Scientist: The target is an N-acetyltransferase from Bacteroidota: MNKEVILNEAEHRFEIQNPEGIAFVEFNLFRNGIVFTHTEVPPALEGNGLAGALAKHVLEYAKAQNWEVLPLCPYIKGYIDRHDEYKSISSLHREK

The starting binder is a nanobody: EVQLVESGGGLVQAGGSLRLSCVASGITSSNVMMAWYRQPPGNERDWVATIIGTGTYYADSVKGRFTVSRDNAKNTLYLQMNSLEPEDTATYYCWDLNERIWGQGTLVTVSS

Computed backbone of the complex, before any changes:
Amino acid sequence: MNKEVILNEAEHRFEIQNPEGIAFVEFNLFRNGIVFTHTEVPPALEGNGLAGALAKHVLEYAKAQNWEVLPLCPYIKGYIDRHDEYKSISSLHREK
Amino acid sequence: EVQLVESGGGLVQAGGSLRLSCVASGITSSNVMMAWYRQPPGNERDWVATIIGTGTYYADSVKGRFTVSRDNAKNTLYLQMNSLEPEDTATYYCWDLNERIWGQGTLVTVSS
Repeated sequence: MNKEVILNEAEHRFEIQNPEGIAFVEFNLFRNGIVFTHTEVPPALEGNGLAGALAKHVLEYAKAQNWEVLPLCPYIKGYIDRHDEYKSISSLHREK
Repeated sequence: EVQLVESGGGLVQAGGSLRLSCVASGITSSNVMMAWYRQPPGNERDWVATIIGTGTYYADSVKGRFTVSRDNAKNTLYLQMNSLEPEDTATYYCWDLNERIWGQGTLVTVSS
């Protein structure tokens, strides 16, 4: 199973591609920030930790860019709830 | 110069409804990323709702009671607030994610 996260700029999402489908996190960019709107793992790919791998990747990516994160996607918000190291970059966890 | 002006706040009884408006002027994109926040008296500003294109997103505390919408022709963001509770008492602010600007706020007071 492929677990490599790639950036699909044309579709505005981070993806993990496999023959069985594409797990992804959709985003929109704003000035010095990124909003995550939807996370999806196809049923055939569930149970392989792909949503967590996506969450870690996109948050590390935003951190490396010095971006504010607006985690509107329930999965990404929940991930940050459980991982204190990302709370400082989240607008919903540090209040703006 | 972009400006946001909120209106529609006031005093309302618990269980009642209000519709807030936020009129944007100046340079704004036609498909903007905008949000509503609120600041209860003596507390920090809390996220309420966001609209991005046709997508809408809500804080758990308001889901099912509040609806965010946009009239592109009027360059106006709306917040329809139903089944209001005293805990909804706050100054409500409009926020433009790209311009990183706030409106002046509009006060909503919900009496029991």

Both are numbered sequentially along the chain, without an antibody numbering scheme. Which site are we discussing?

Colleague: A patch of strands and loops, mainly target residues 28 to 37, 68 to 72 and 91 to 94, with hydrophobic and charged side chains close together. All structures and binding effects here come from computer prediction, not laboratory measurement. The starting design has no reliable predicted placement on the target. Each trial is compared with the reference, meaning the best design so far.

Scientist: Do Y57->L in CDR2 and L97->V in CDR3 together make the nanobody a weaker binder?

Colleague: Yes, weaker, by prediction. Both side chains shrink, but neither design docks convincingly, so contacts cannot explain the loss or assign it to either mutation.

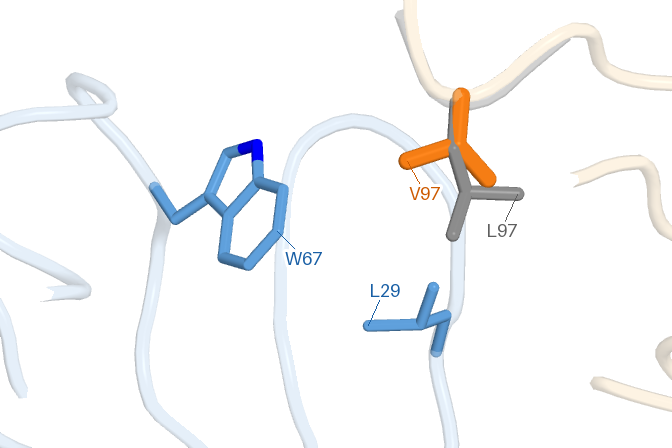
L97->V near target L29 and W67, with the old binder laid onto the new pose, the old side chain gray, the new one orange and target residues blue. The close-ups each come from a single predicted structure, whose polar contacts are dashed; a bond that most other predictions lack is treated as absent in the text.

Scientist: Suppose someone swaps in L97->W alone. Is that an upgrade?

Colleague: No, a predicted downgrade. Tryptophan offers more surface than leucine, but the binder's position stays uncertain, leaving no contacts to interpret. The start remains the reference.

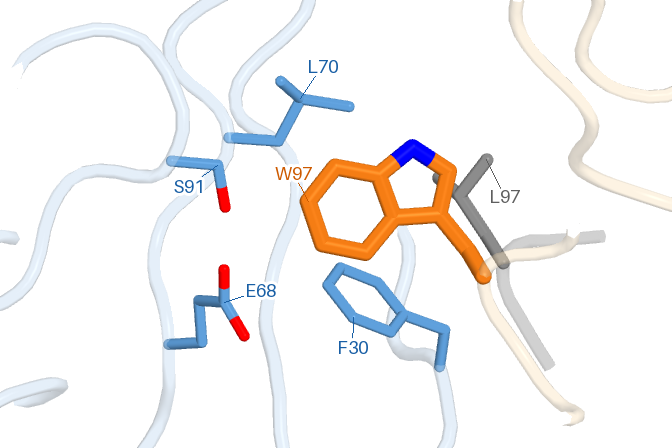
L97->W with target F30, E68, L70 and S91.

Scientist: After T50->W in CDR2, does the binder hold the target more or less avidly?

Colleague: Far more avidly, the predictions say. A definite pose appears, with the new W50 resting against target L70 and L72. A broad indole ring can cover exposed leucines as a small, polar threonine cannot, which probably gives the binder an anchor. This becomes the reference.

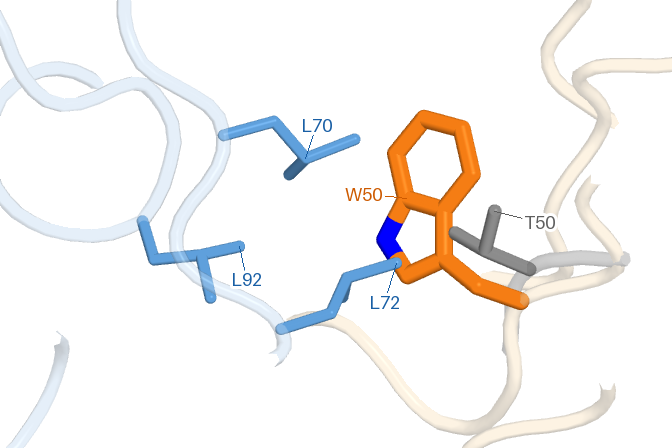
T50->W with target L70, L72 and L92.

Scientist: On this reference, does L97->W weaken binding?

Colleague: Yes, the modelled binding is much weaker. L97 lies against target F30, whereas the tryptophan meets target E68 and L70 instead. Binder I52 loses target N28, and binder R100 loses its hydrogen bond to the backbone of target R31 while coming close to the like-charged target R94. The larger ring seems to disturb its neighbors in these surroundings.

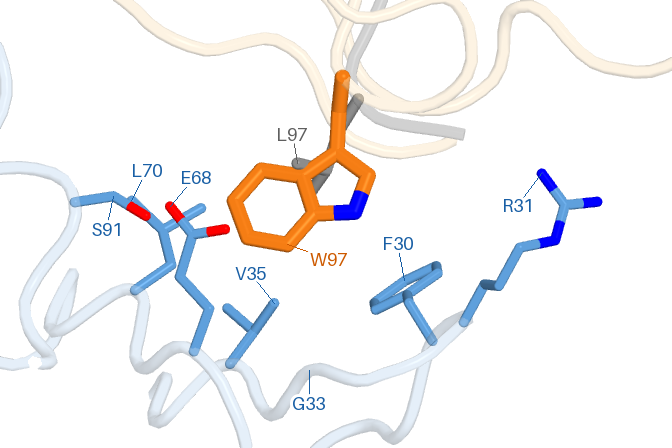
L97->W with target F30, R31, E68 and L70.

Scientist: Would W95->E, at the base of CDR3, be an upgrade?

Colleague: No, a large predicted downgrade, and the pose becomes unreliable. W95 makes no lasting contact with the target, so the interface doesn't explain it. Perhaps the ring supports the binder's own loop in a way that a charged glutamate cannot.

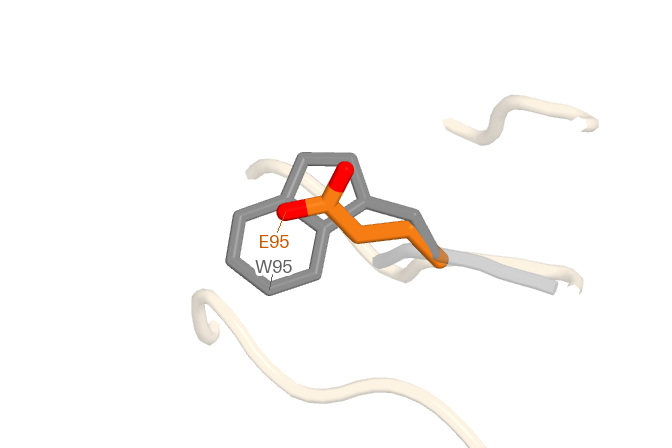
W95->E laid onto the earlier design's pose, with no target residue close enough to draw.

Scientist: With R100->L in CDR3, is binding more or less avid?

Colleague: Much less avid, as computed. R100 forms a salt bridge with target E68 and a hydrogen bond to the backbone of target R31. Leucine can make neither and finds no steady partner, and binder I52 also loses target N28. The position appears to need arginine's long, charged reach.

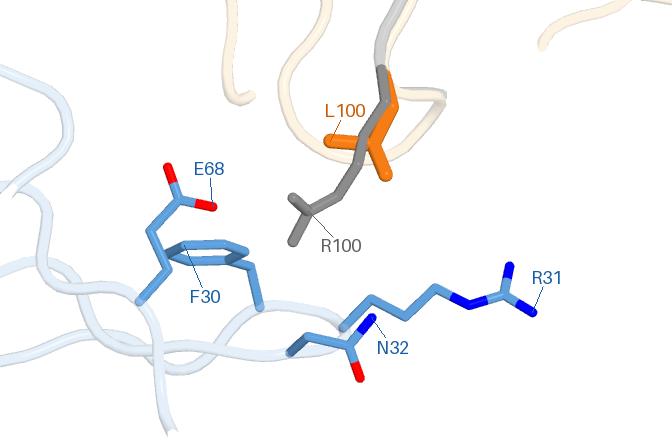
R100->L with target F30, R31, N32 and E68.

Scientist: Does L97->Y make it a weaker binder?

Colleague: Yes, it is predicted to be far weaker. The leucine's contact with target F30 gives way to no dependable pose at all. As with tryptophan, an aromatic ring may fit poorly here in this reference.

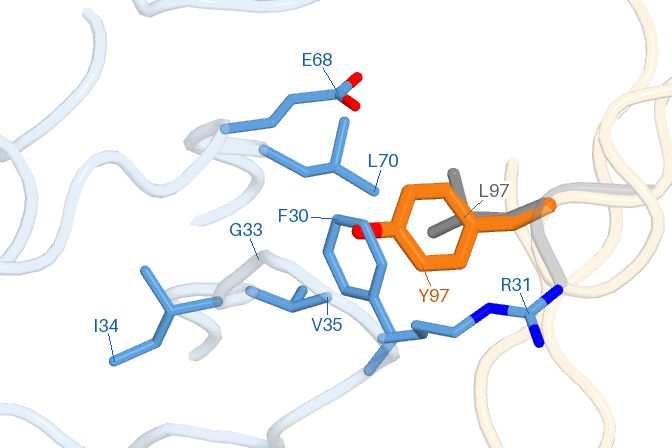
L97->Y laid onto the earlier design's pose, near target F30, V35, E68 and L70.

Scientist: Suppose we put N98->R into CDR3. An upgrade?

Colleague: No, a steep downgrade in the model. N98 only grazes target F30 and R31, yet with arginine the binder has no clear placement. A long positive side chain beside target R31 could bring both repulsion and crowding.

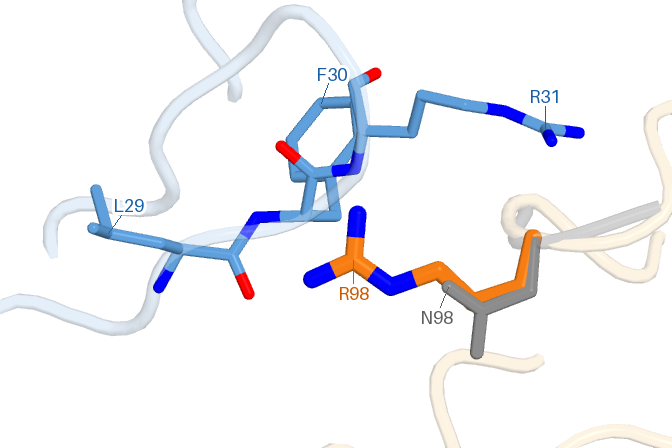
N98->R laid onto the earlier design's pose, near target L29, F30 and R31.

Scientist: And after N98->K, more avid or less?

Colleague: Far less, according to the prediction. Again the asparagine's light touch is replaced by an uncertain pose. Lysine shares arginine's charge and much of its length, which fits the same explanation.

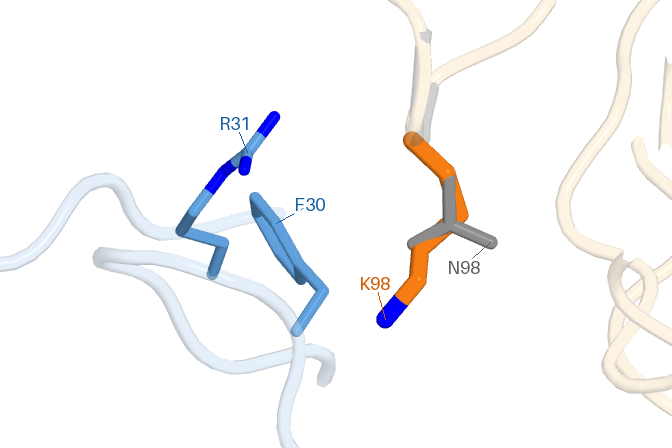
N98->K laid onto the earlier design's pose, near target F30 and R31.

Scientist: Does L97->S weaken binding?

Colleague: Yes, a large loss is expected, and the docking is no longer trustworthy. Serine is small and polar, and probably cannot cover target F30 as leucine does. So simply trimming this side chain doesn't help either.

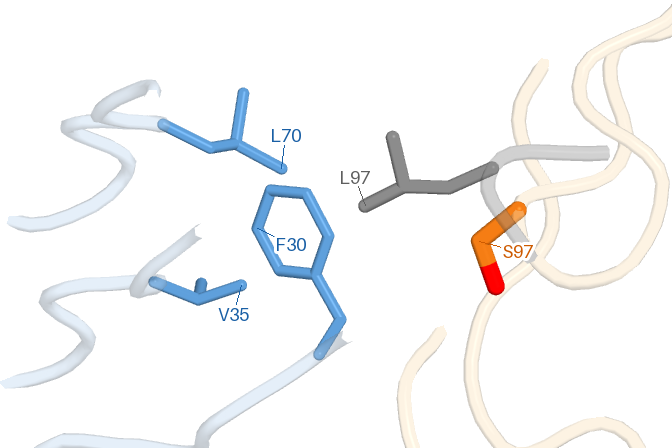
L97->S laid onto the earlier design's pose, near target F30, V35 and L70.

Scientist: Would swapping in R100->Y be an upgrade?

Colleague: No, a major predicted downgrade, without a settled pose. Tyrosine can donate a hydrogen bond but has no positive charge to pair with target E68. Together with the leucine result, that suggests the salt bridge matters. The reference still carries only T50->W.

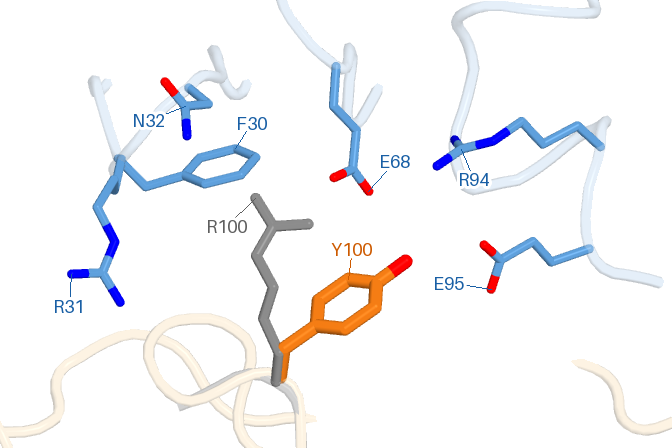
R100->Y laid onto the earlier design's pose, near target R31, N32, E68 and R94.

Scientist: After M33->V in CDR1 together with L97->W, does it bind more or less avidly?

Colleague: More avidly, the model indicates, and this becomes the reference. Binder V33 touches target F30, as the methionine did. W97 now keeps the leucine's contact with target F30, spreads over target G33, V35, E68 and L70, and hydrogen-bonds to target E68 and S91.

Elsewhere, binder W50 gains target L92, binder I52 trades target L72 for F30, and binder Y57 bonds to the backbone of target T37, although binder R100 loses its bond to the target R31 backbone. L97->W alone does badly on the same background, so its effect depends on position 33. The shorter valine plausibly leaves room for the ring to settle, but M33->V is never tried alone.

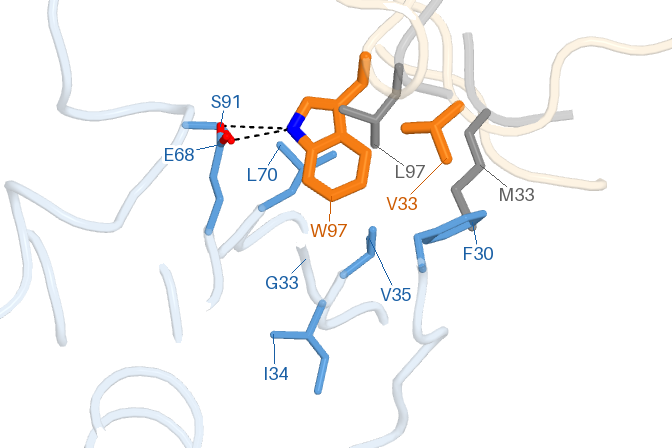
M33->V and L97->W with target F30, G33, V35, E68, L70 and S91.

Scientist: Do V32->D in CDR1 and W97->L together make it a weaker binder?

Colleague: Yes, much weaker in the prediction. Binder V32 sits against target F30, while the aspartate has no stable contact. Leucine retains only target F30 and E68 from the tryptophan's footprint. The binder shifts: its W47 reaches target L72, its I52 leaves target N28, and its Y57 bonds to target N28 instead of the T37 backbone. This trial alone cannot divide the loss between the mutations.

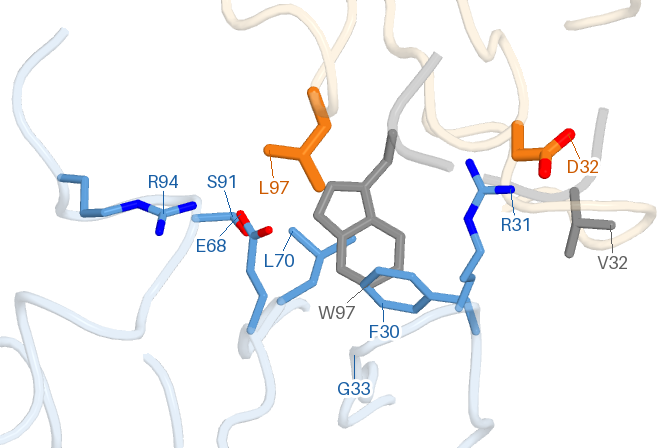
V32->D and W97->L with target F30, G33, E68, L70 and S91.

Scientist: Suppose V32->D goes in by itself. Is that an upgrade?

Colleague: No, a predicted downgrade, though milder than the pair, implying that removing W97 adds to the damage. The aspartate still touches target F30, but a carboxylate is probably a poorer partner than valine for that ring. Binder R100 gains a hydrogen bond to target N32, and binder Y57 loses its bond to target T37.

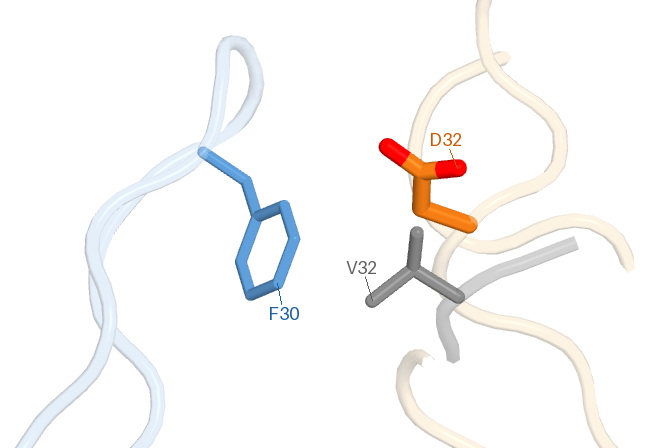
V32->D with target F30.

Scientist: After Y57->F, is binding more or less avid?

Colleague: Apparently neither; predicted binding looks about the same. Phenylalanine keeps the ring's contacts with target T37 and L72 but lacks the hydroxyl for bonding to the T37 backbone. That bond seems to add little, perhaps because it merely replaces one with water. The reference keeps Y57.

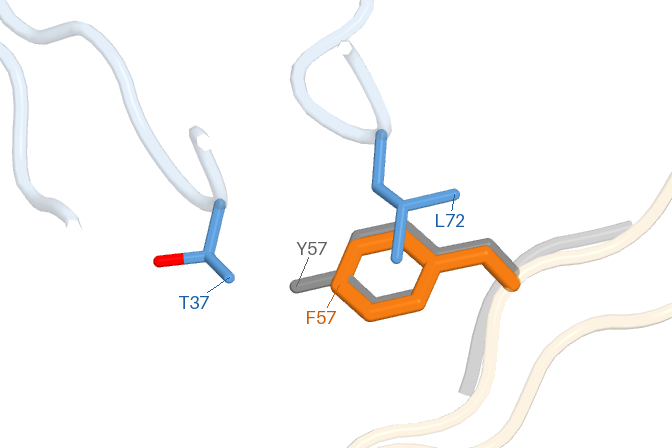
Y57->F with target T37 and L72.

Scientist: Does N98->V make it a weaker binder?

Colleague: No, a stronger one, as modelled. The asparagine just brushes target F30, whereas valine nestles against both target F30 and R31, and binder W97 gains target I34. A compact, uncharged side chain can lie along the ring and the arginine's hydrocarbon stem, presumably without the repulsion that lysine or arginine would meet. This is the new reference.

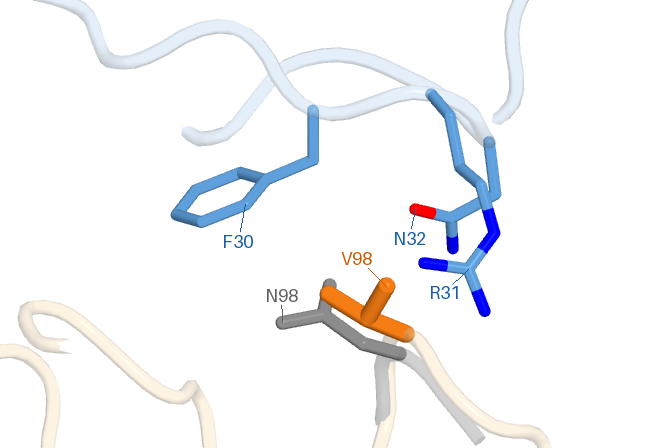
N98->V with target F30, R31 and N32.

Scientist: Would W97->Q together with V98->H be an upgrade?

Colleague: No, the computed downgrade is large, and no credible pose remains. W97 covers target F30, the stretch from N32 to V35, E68 and L70, with hydrogen bonds to target N32 and S91, while V98 meets target F30 and R31. Both replacements are more polar and likely give up that hydrophobic fit, but their effects cannot be separated.

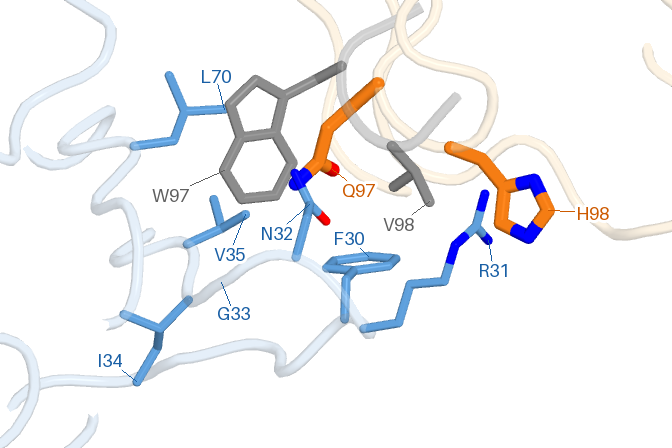
W97->Q and V98->H laid onto the earlier design's pose, near target F30, R31, V35 and L70.

Scientist: With W97->Y alone, does it bind more or less avidly?

Colleague: Far less avidly, by prediction, with the placement again in doubt. Being aromatic is apparently not enough. Tyrosine's single ring is smaller and its hydrogen-bond donor points elsewhere, so it probably cannot reproduce the indole's broad contact or its bond to target S91.

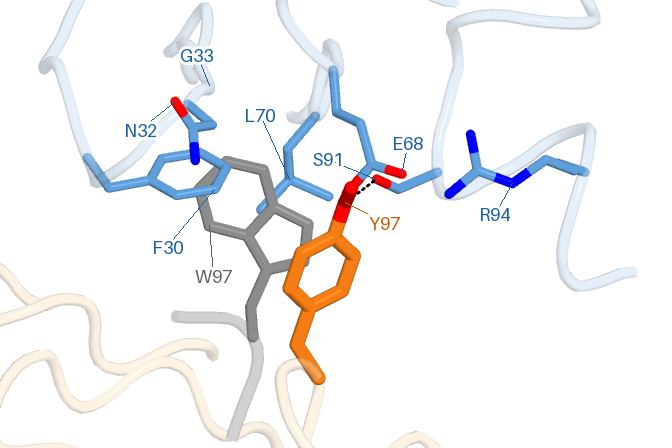
W97->Y with target F30, N32, E68, L70 and S91.

Scientist: Do I52->N in CDR2 and R100->G together weaken binding?

Colleague: Yes, greatly, in the model, which no longer places the binder with confidence. I52 lies across target N28, F30, V35 and T37, and R100 pairs with target E68, despite being near target R94. Asparagine makes the first position polar, and glycine removes the salt bridge. The earlier mutations at position 100 suggest that glycine could be costly by itself, so the share of I52->N is unknown.

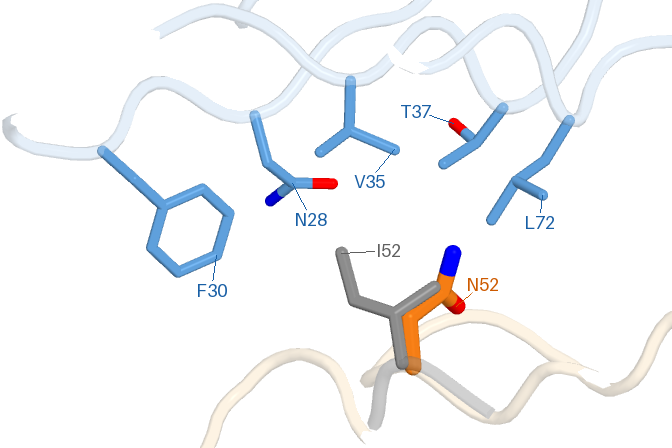
I52->N laid onto the earlier design's pose, near target N28, F30, V35 and T37.

Scientist: Which design is best overall?

Colleague: The one carrying M33->V, T50->W, L97->W and N98->V. It has a confidently modelled interface and is predicted to bind far better than the start: EVQLVESGGGLVQAGGSLRLSCVASGITSSNVVMAWYRQPPGNERDWVAWIIGTGTYYADSVKGRFTVSRDNAKNTLYLQMNSLEPEDTATYYCWDWVERIWGQGTLVTVSS

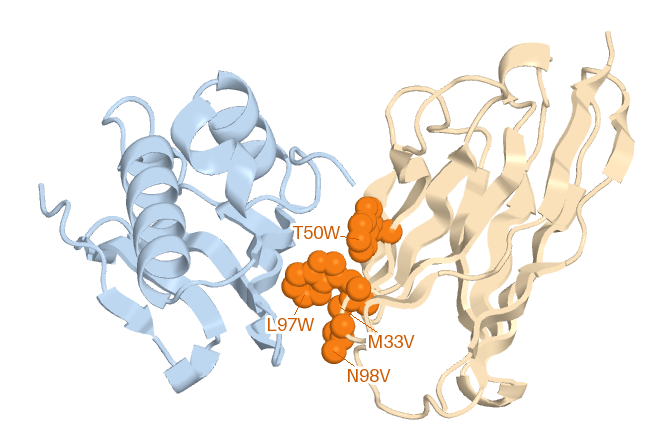
The final complex, with the target pale blue, the binder pale orange and the side chains that differ from the start as orange spheres.

Scientist: So what does this target want from a binder?

Colleague: The predictions favor hydrophobic cover for two neighboring patches. On the target's leucines, L70, L72 and L92, they favor tryptophan at binder position 50, accompanied by framework W47 and a ring at 57, where tyrosine and phenylalanine serve about equally. Around target F30, they favor tryptophan at binder position 97, provided it comes with valine rather than methionine at 33, and compact hydrophobic side chains at 32 and 98. Binder I52 also lies on this patch, though it is never varied alone.

At the edge, they favor complementary charge: binder R100 pairs with target E68, and the unvaried binder E99 pairs with target R31. They argue against a positive charge at binder position 98, an acid at 32 or 95, loss of the arginine at 100, and a smaller side chain at 97 once the tryptophan is seated.